A tyrosine, the second of two in a row on one strand, lies within the site considered here on a beta/gamma crystallin from Pseudonocardiaceae. Around it are other strand residues and a loop bearing phenylalanine, leucine and threonine. The binder is a minibinder of 77 residues. Every structure and binding outcome that follows comes from prediction, and none has been measured.

The target sequence is: MSFLPKKFAVAAAGAAVLAAVAAAQPAAAATPQMVFYTGAFLTGSKTVADLDTSGQCQNLDPVAWSAHNPSSEKVEVFYKADCAPGLPGIPNDDRRVTMLAGYYESFRLPALSYRVVD

The starting binder sequence is: MRIQVFLNDEGFLALESFDDEKGNTSQGQVIKDKEDIEEIKKIADIKPGKPLLLSEEETEELIKLLKEKGIKFEILQ

Predicted starting complex, target first:
């Protein structure tokens, strides 16, 4: 088990909106999207979700019972709000499903949040 | 394992794996190409708006067809 190899606390104030302008390079492509549905099998009302490639959690309203991920991103979809982690040490903790690029899922529980993952 | 299919009202064909014990699936695929959908209809009698659970034989044929077309279909455990 290795902790971060940190020699000093890089306690850079995260609130500083340093124009790390290298990180603000304009995106050449449209924001990736996926589609959530209120019914199973891609039925019911649609929510077109913009995917935040930084991995920030996004909550769903209305809740979703299926989704299609036509993007190139890998998305974790959670049966809990705020991308809450599953309980440690509990096997088959079905708190999330990983949706691969191009795939669809009919959820076993109502989906409440999602985030892009690597 | 078997594949369940559903042709929705947008003309998309949803495919997902079926667990005989739970009836649930883990991960599926969406086919939007009309030519691909017509080829898949040759394997099984798919009616719009009605889920159809393929037999093991039909599932095997569909997986083979998907591989021939380069369409990924992976089952996550």
């Amino acid at each position: 088990m290795s902790f971060l190899p940190k020699k000093f606390a890089v306690a850079a104030a995260g609130a500083a909106v340093l124009a790390a302008v290298a990180a603000a390079q304009p995106a050449a492509a449209a924001t990736p999207q996926m589609v959530f549905y209120t019914g199973a099998f891609l039925t019911g009302s649609k929510t077109v979700a913009d995917l935040d490639t930084s991995g920030q959690c996004q909550n769903l309203d209305p809740v979703a019972w299926s989704a299609h991920n036509p993007s190139s991103e890998k998305v974790e979809v959670f049966y809990k709000a705020d991308c809450a982690p599953g309980l440690p040490g509990i096997p088959n903790d079905d708190r999330r499903v990983t949706m691969l690029a191009g795939y669809y899922e009919s959820f076993r529980l109502p989906a409440l949040s999602y985030r892009v993952v690597d | 394992m078997r594949i369940q299919v559903f042709l929705n009202d947008e003309g998309f064909l949803a495919l997902e794996s079926f667990d005989d014990e739970k009836g649930n699936t883990s991960q599926g695929q969406v086919i939007k190409d009309k030519e691909d959908i017509e080829e898949i209809k040759k394997i099984a009698d798919i009616k719009p708006g009605k889920p159809l659970l393929l037999s093991e034989e039909e599932t095997e044929e569909l997986i083979k067809l998907l591989k021939e077309k380069g369409i990924k279909f992976e089952i996550l455990q």

Each round makes replacements in the binder and compares the variant with the working design, the best found up to that point. At the outset this is the starting binder, which cannot be placed on the target with confidence, so its residues have no contacts that can be assigned.

The first round changes glutamine 4 to arginine in the binder's first strand and alanine 14 to valine in its second. In this variant, the predicted interaction with the target is weakened. One replacement adds a positive charge and the other a small branched side chain, but with no reliable pose neither can be singled out, and both are dropped.

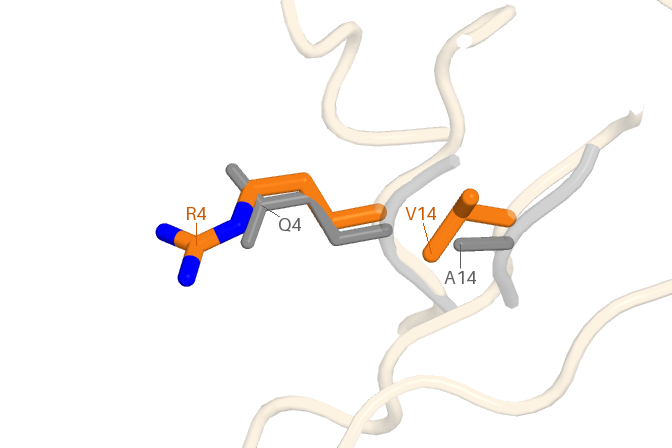
Glutamine 4 to arginine and alanine 14 to valine, with the old binder laid onto the new pose; close-ups show old side chains in gray, new ones in orange and target residues in blue, though none of the last is near enough to draw here. Here and below, any dashes link polar atoms that lie close in one sampled model; the discussion ignores those that don't recur across predictions.

The second round changes glutamate 16 to phenylalanine, exchanging an acid on the second strand for an aromatic ring. All told, the variant is predicted to bind the target more weakly. Its placement remains uncertain, so the result suggests only that a large hydrophobic group serves less well here than the carboxylate. Glu16 stays.

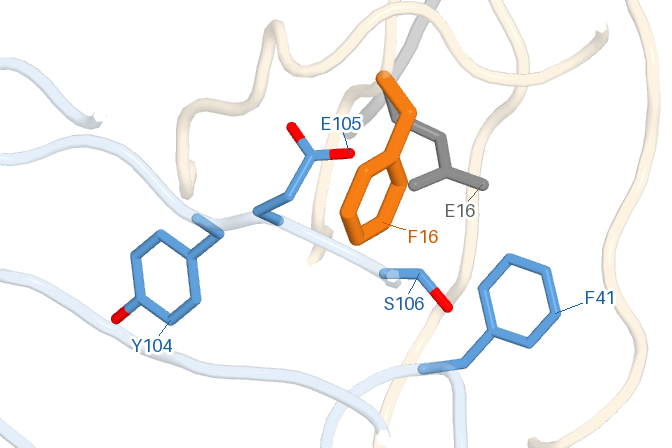
Glutamate 16 to phenylalanine, with the target's Phe41, Tyr104, Glu105 and Ser106.

The third round changes leucine 76 to isoleucine, in the loop at the binder's C-terminus. Following this replacement, the target is expected to be bound about as well as by the working design. The two side chains share their size and hydrophobicity, and moving the branch point yields no dependable pose. Leucine is retained.

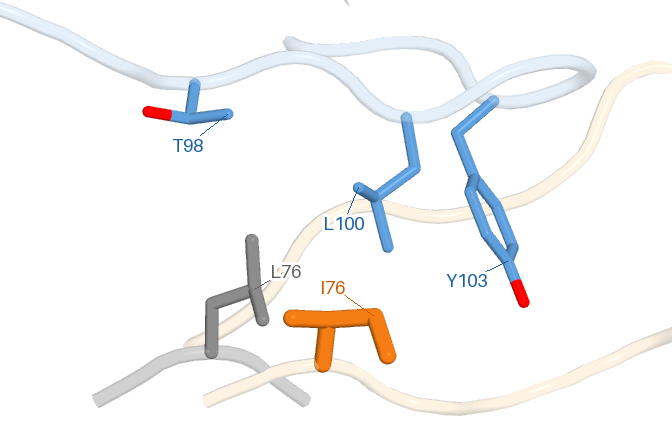
Leucine 76 to isoleucine, with the target's Thr98, Leu100 and Tyr103.

The fourth round changes glutamine 27 to serine in a loop and valine 30 to alanine in the fourth strand. In this variant, the modelled interaction is weakened. The binder still has no settled position. Both replacements shorten a side chain, which may remove useful reach or surface, and neither is kept.

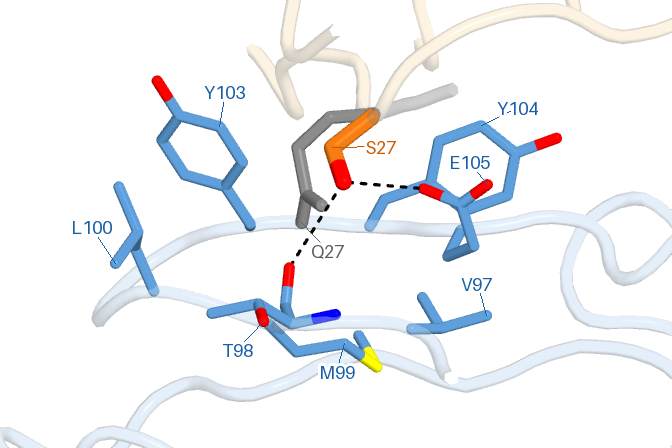
Glutamine 27 to serine, with target residues including Thr98, Met99, Leu100, Tyr104 and Glu105.

The fifth round alters the first strand, changing phenylalanine 6 to tyrosine and asparagine 8 to histidine. The variant is predicted to bind more weakly. It adds a hydroxyl to one ring and trades a small amide for an imidazole, but no trustworthy complex shows which matters. The original pair remains.

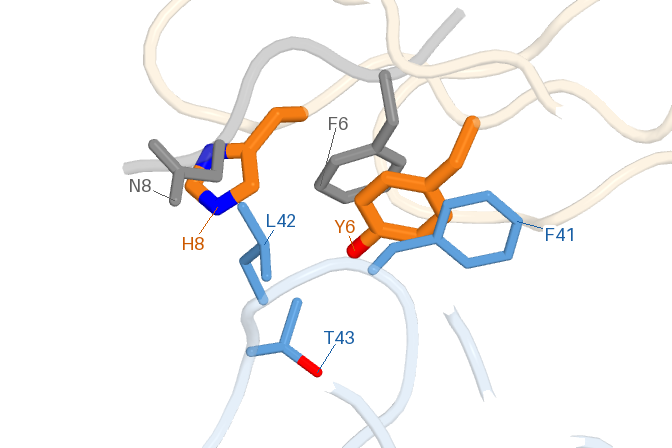
Phenylalanine 6 to tyrosine and asparagine 8 to histidine, with the target's Phe41, Leu42 and Thr43.

The sixth round changes alanine 14 to proline and, in the C-terminal loop, phenylalanine 73 to valine. Following these replacements, the target is expected to be bound much as before. Proline lacks a backbone NH and usually suits strands poorly, so a level result in a binder that is still unplaced says little about its tolerance here. Neither is adopted.

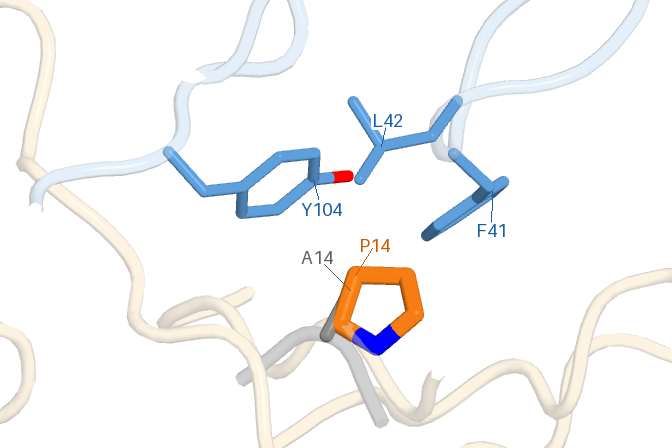
Alanine 14 to proline, with the target's Phe41, Leu42 and Tyr104.

The seventh round changes glutamate 16 to valine and valine 30 to glutamine, making one strand position hydrophobic and another polar. In this variant, the computed interaction is weakened. No pose is secure enough to explain why, although the result agrees with the earlier cost of removing Glu16. The starting binder remains the working design.

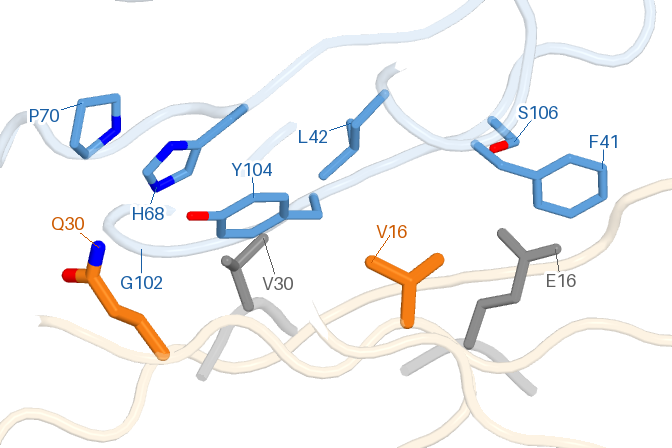
Glutamate 16 to valine and valine 30 to glutamine, with target residues including Phe41, Leu42, His68 and Tyr104.

The eighth round changes alanine 14 to leucine in the second strand and glutamine 29 to leucine in the fourth. All told, the variant is predicted to bind far more strongly, and a confident complex appears. Leu14 rests against the target's Phe41, Leu42 and Tyr104, while Leu29 only grazes its Tyr103 and Tyr104. Leucine probably reaches across this hydrophobic patch in a way that the shorter side chains tried at 14 cannot. The replacements arrive together, however, so the credit is shared, and both enter the working design.

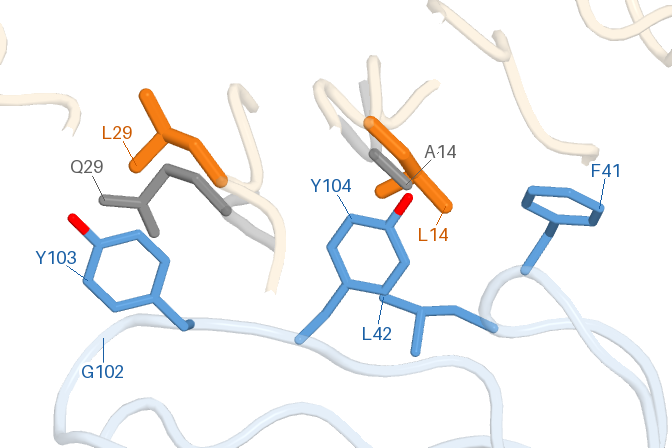
Alanine 14 to leucine and glutamine 29 to leucine, with target residues including Phe41, Leu42, Tyr103 and Tyr104.

The ninth round changes valine 30 to isoleucine and glutamate 35 to lysine. Val30 lies against the target's His68 and Tyr104, whereas Glu35, in the first helix, makes no lasting contact. Following these replacements, the target is expected to be bound less well than by the working design. Ile30 meets His68 alone, and the pose shifts. The binder's Asn8 loses its hydrogen bonds to the backbone of the target's Phe41 and Leu42, and its Glu10 loses a salt bridge to the target's Lys46. The extra carbon may crowd a close fit, though the charge reversal could also contribute. Both are discarded.

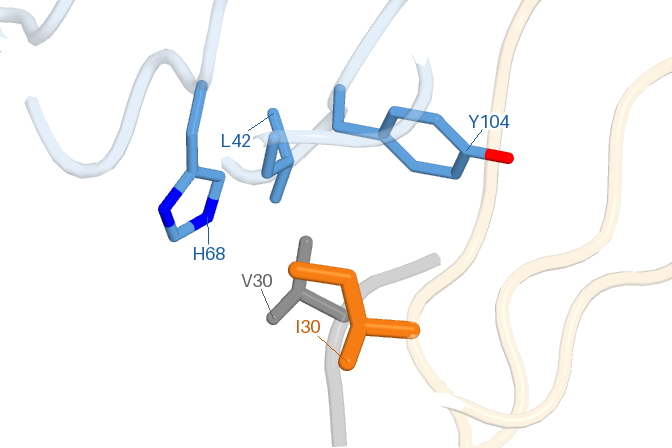
Valine 30 to isoleucine, with the target's Leu42, His68 and Tyr104.

The tenth round changes phenylalanine 73 to asparagine, removing a ring that only brushes the target's Tyr103. In this variant, the predicted interaction is greatly strengthened. Asn73 makes no persistent contact itself, but the binder's Leu29 and Ile75 now settle against Tyr103, and its Val30 reaches the target's Leu42. The bulky ring may have kept its neighbours from seating properly. Valine at 73 brought no gain earlier, but it came with proline at 14 in an unplaced binder. Asn73 is carried forward.

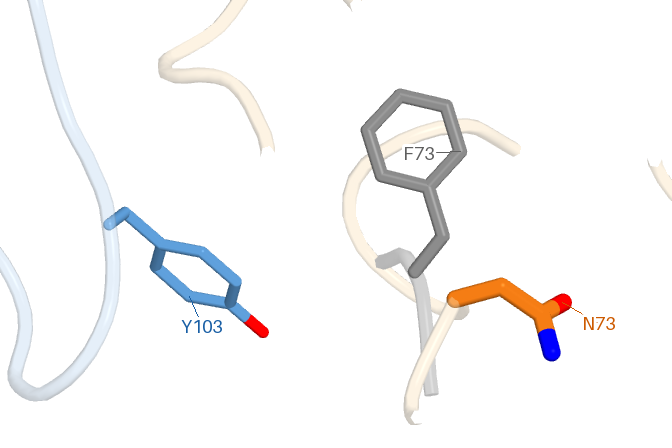
Phenylalanine 73 to asparagine, with the target's Tyr103.

The eleventh round changes aspartate 19 to glutamate in the second strand and leucine 52 to glutamine in a loop. Neither original residue is in steady contact with the target. The variant is predicted to bind more strongly. The new residues also stay clear of the interface, so contacts do not explain the gain. An effect on the binder's own fold is possible, since glutamate generally suits strands better than aspartate. Both are kept.

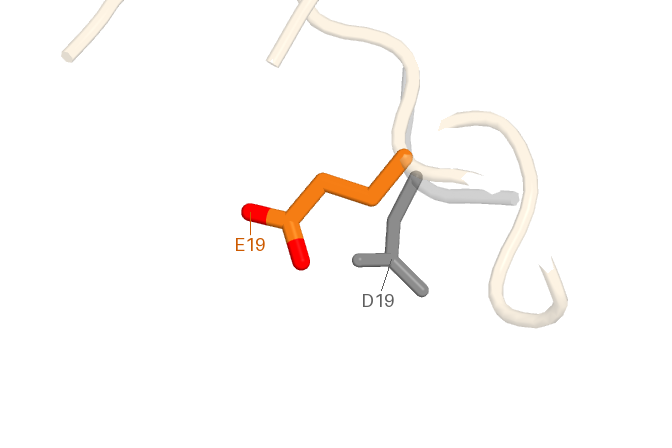
Aspartate 19 to glutamate, with no target residue near enough to draw.

The twelfth round changes leucine 14 to isoleucine and isoleucine 75 to lysine. Leu14 covers the target's Phe41, Leu42 and Tyr104, and Ile75 leans on its Tyr103. Following these replacements, the target is expected to be bound far less well. The new residues keep the same partners, yet the binder's Glu16 loses its hydrogen bond to Tyr104, and its Gln27 comes away from the target's Met99 and Tyr104. A branch nearer the backbone at 14, or a charge beside the aromatic ring at 75, may disturb the fit of neighbouring residues. The working design is unchanged.

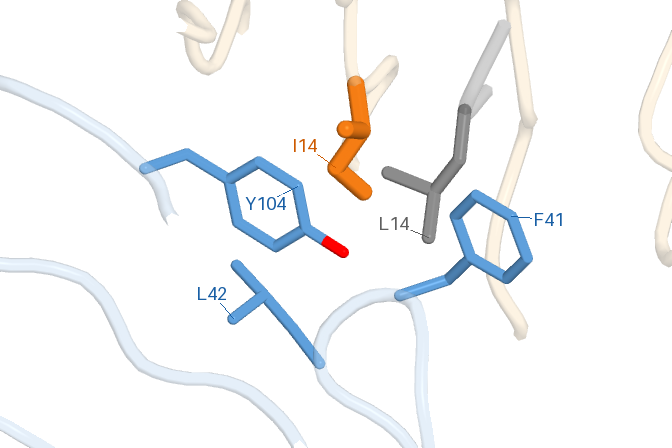
Leucine 14 to isoleucine, with the target's Phe41, Leu42 and Tyr104.

The thirteenth round changes lysine 72 to tyrosine, at a loop position that just skims the target's Tyr103. In this variant, the modelled interaction is weakened. Tyr72 finds no steady partner, although the binder's Asn73 now lies against Tyr103 and hydrogen bonds to it, and its Phe6 meets the target's Thr43. These added contacts leave the decline unexplained, and they show that touching more of the target need not improve a design. Lys72 stays.

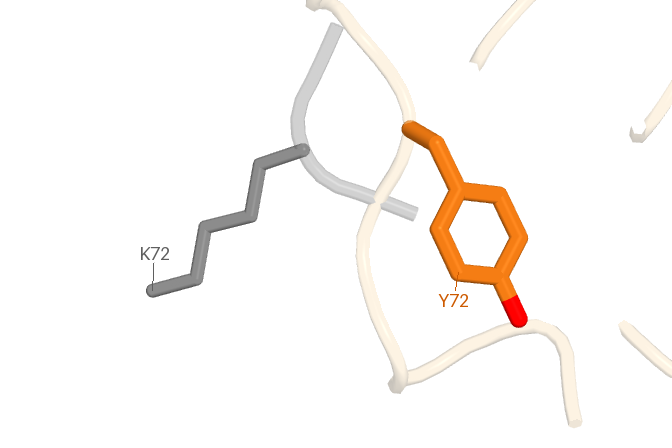
Lysine 72 to tyrosine, with the old binder laid onto the new pose and no target residue near enough to draw.

The fourteenth round combines lysine 72 to tyrosine with asparagine 24 to aspartate in the third strand. Asn24 makes only glancing contact with the target's Arg108, as Lys72 does with its Tyr103. All told, the variant is predicted to bind far more weakly. Asp24 forms no salt bridge despite the nearby positive charge, and Tyr72 again has no partner. The binder's Asn73 engages Tyr103 as in the previous round, but its Glu16 and Gln27 no longer pack against the target's Tyr104, and its Val30 leaves the target's Leu42. Since the tyrosine alone costs less, the aspartate probably adds harm. Neither is retained.

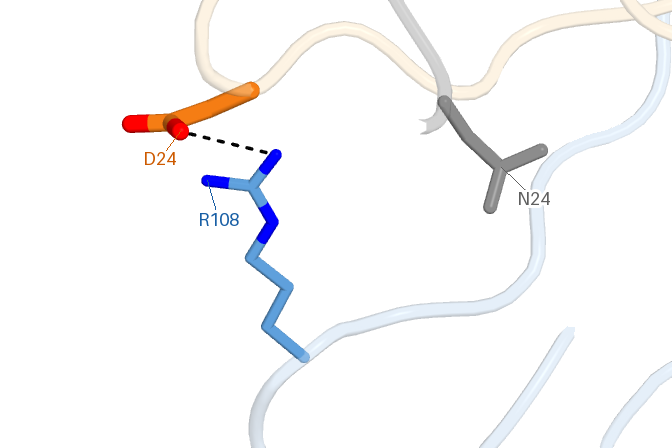
Asparagine 24 to aspartate, with the old binder laid onto the new pose beside the target's Arg108.

The fifteenth round changes glutamine 4 to glutamate and leucine 14 to isoleucine. Gln4 is at the very edge of the target's Phe41, while Leu14 sits against its Phe41, Leu42 and Tyr104. Following these replacements, the target is expected to be bound less well. Both positions keep their contacts, and the binder's Phe6 gains the target's Thr43. However, Glu16 loses its hydrogen bond to Tyr104, and Gln27 loses both its packing there and its hydrogen bond to the target's Glu105. Similar losses around Tyr104 accompany both Ile14 variants, which suggests that leucine's shape matters, though isoleucine is never tested alone. Both replacements are dropped.

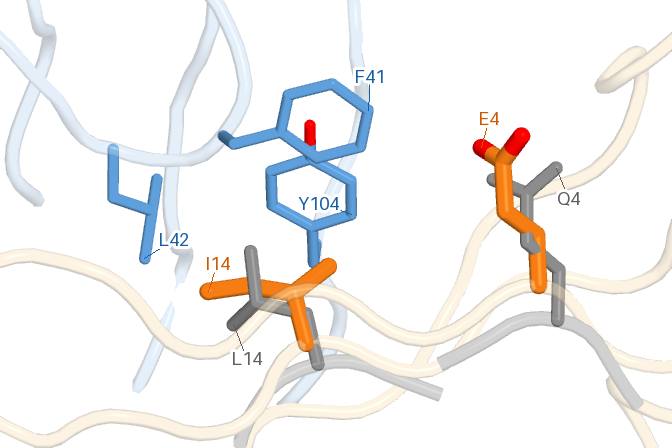
Leucine 14 to isoleucine and glutamine 4 to glutamate, with the target's Phe41, Leu42 and Tyr104.

The sixteenth round changes valine 30 to isoleucine and isoleucine 75 to lysine. Val30 nestles among the target's Leu42, His68 and Tyr104, and Ile75 rests on its Tyr103. In this variant, the predicted interaction is greatly weakened, and the binder can no longer be placed reliably. Each replacement has already appeared in a poorer variant. Crowding at 30 and charge at 75 may together unsettle the fit around both tyrosines, but their shares cannot be separated, and neither is kept.

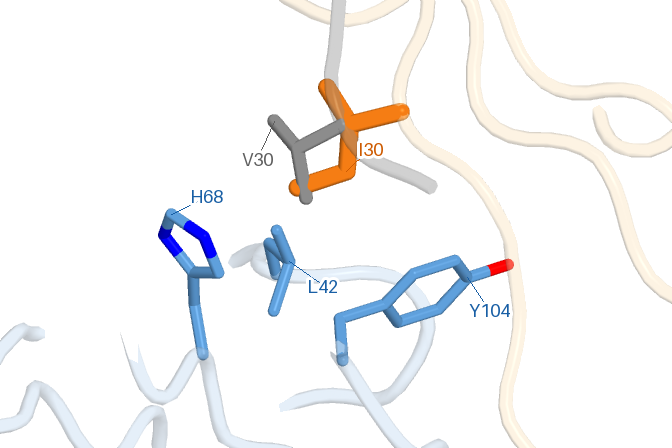
Valine 30 to isoleucine, with the target's Leu42, His68 and Tyr104.

The best design overall is that of the eleventh round, which carries alanine 14 to leucine, aspartate 19 to glutamate, glutamine 29 to leucine, leucine 52 to glutamine and phenylalanine 73 to asparagine. It has a confident modelled interface and is predicted to bind far more strongly than the starting binder.

Its sequence is: MRIQVFLNDEGFLLLESFEDEKGNTSQGLVIKDKEDIEEIKKIADIKPGKPQLLSEEETEELIKLLKEKGIKNEILQ

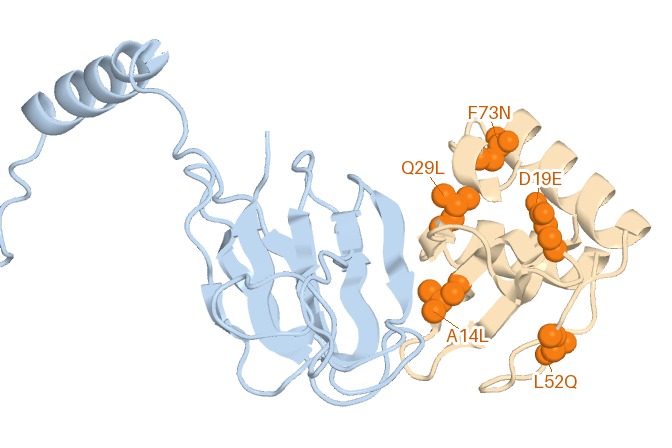
The whole final complex, with the target in pale blue, the binder in pale orange and the side chains that differ from the start as orange spheres.

For this target, the predictions favor closely fitted hydrophobic side chains around its Phe41, Leu42, Tyr103 and Tyr104. On the binder, Leu14 spans Phe41, Leu42 and Tyr104, with Phe6 also against Phe41. A compact valine at 30 fits among Leu42, His68 and Tyr104, while the aliphatic Leu29 and Ile75 cover Tyr103.

The models surround this core with polar partners. The binder's Gly28 pairs backbone to backbone with the target's Tyr104, and its Glu16 packs against and hydrogen bonds to the same residue. A long amide, Gln27, lies along the target's Met99, Tyr103, Tyr104 and Glu105, hydrogen bonding to Glu105 and to the backbone of Thr98 and Leu100. A short amide, Asn8, holds the backbone of the target's Phe41 and Leu42, and the acidic Glu10 engages its Tyr37 and Lys46.

The predictions disfavor aromatic rings at binder positions 16, 72 and 73, with a small polar residue preferred at 73. On the less direct evidence of paired replacements, they also argue against isoleucine at 14 or 30, lysine at 75 and aspartate at 24. Above all, they favor designs that keep the packing and hydrogen bonds around the target's Tyr104 intact.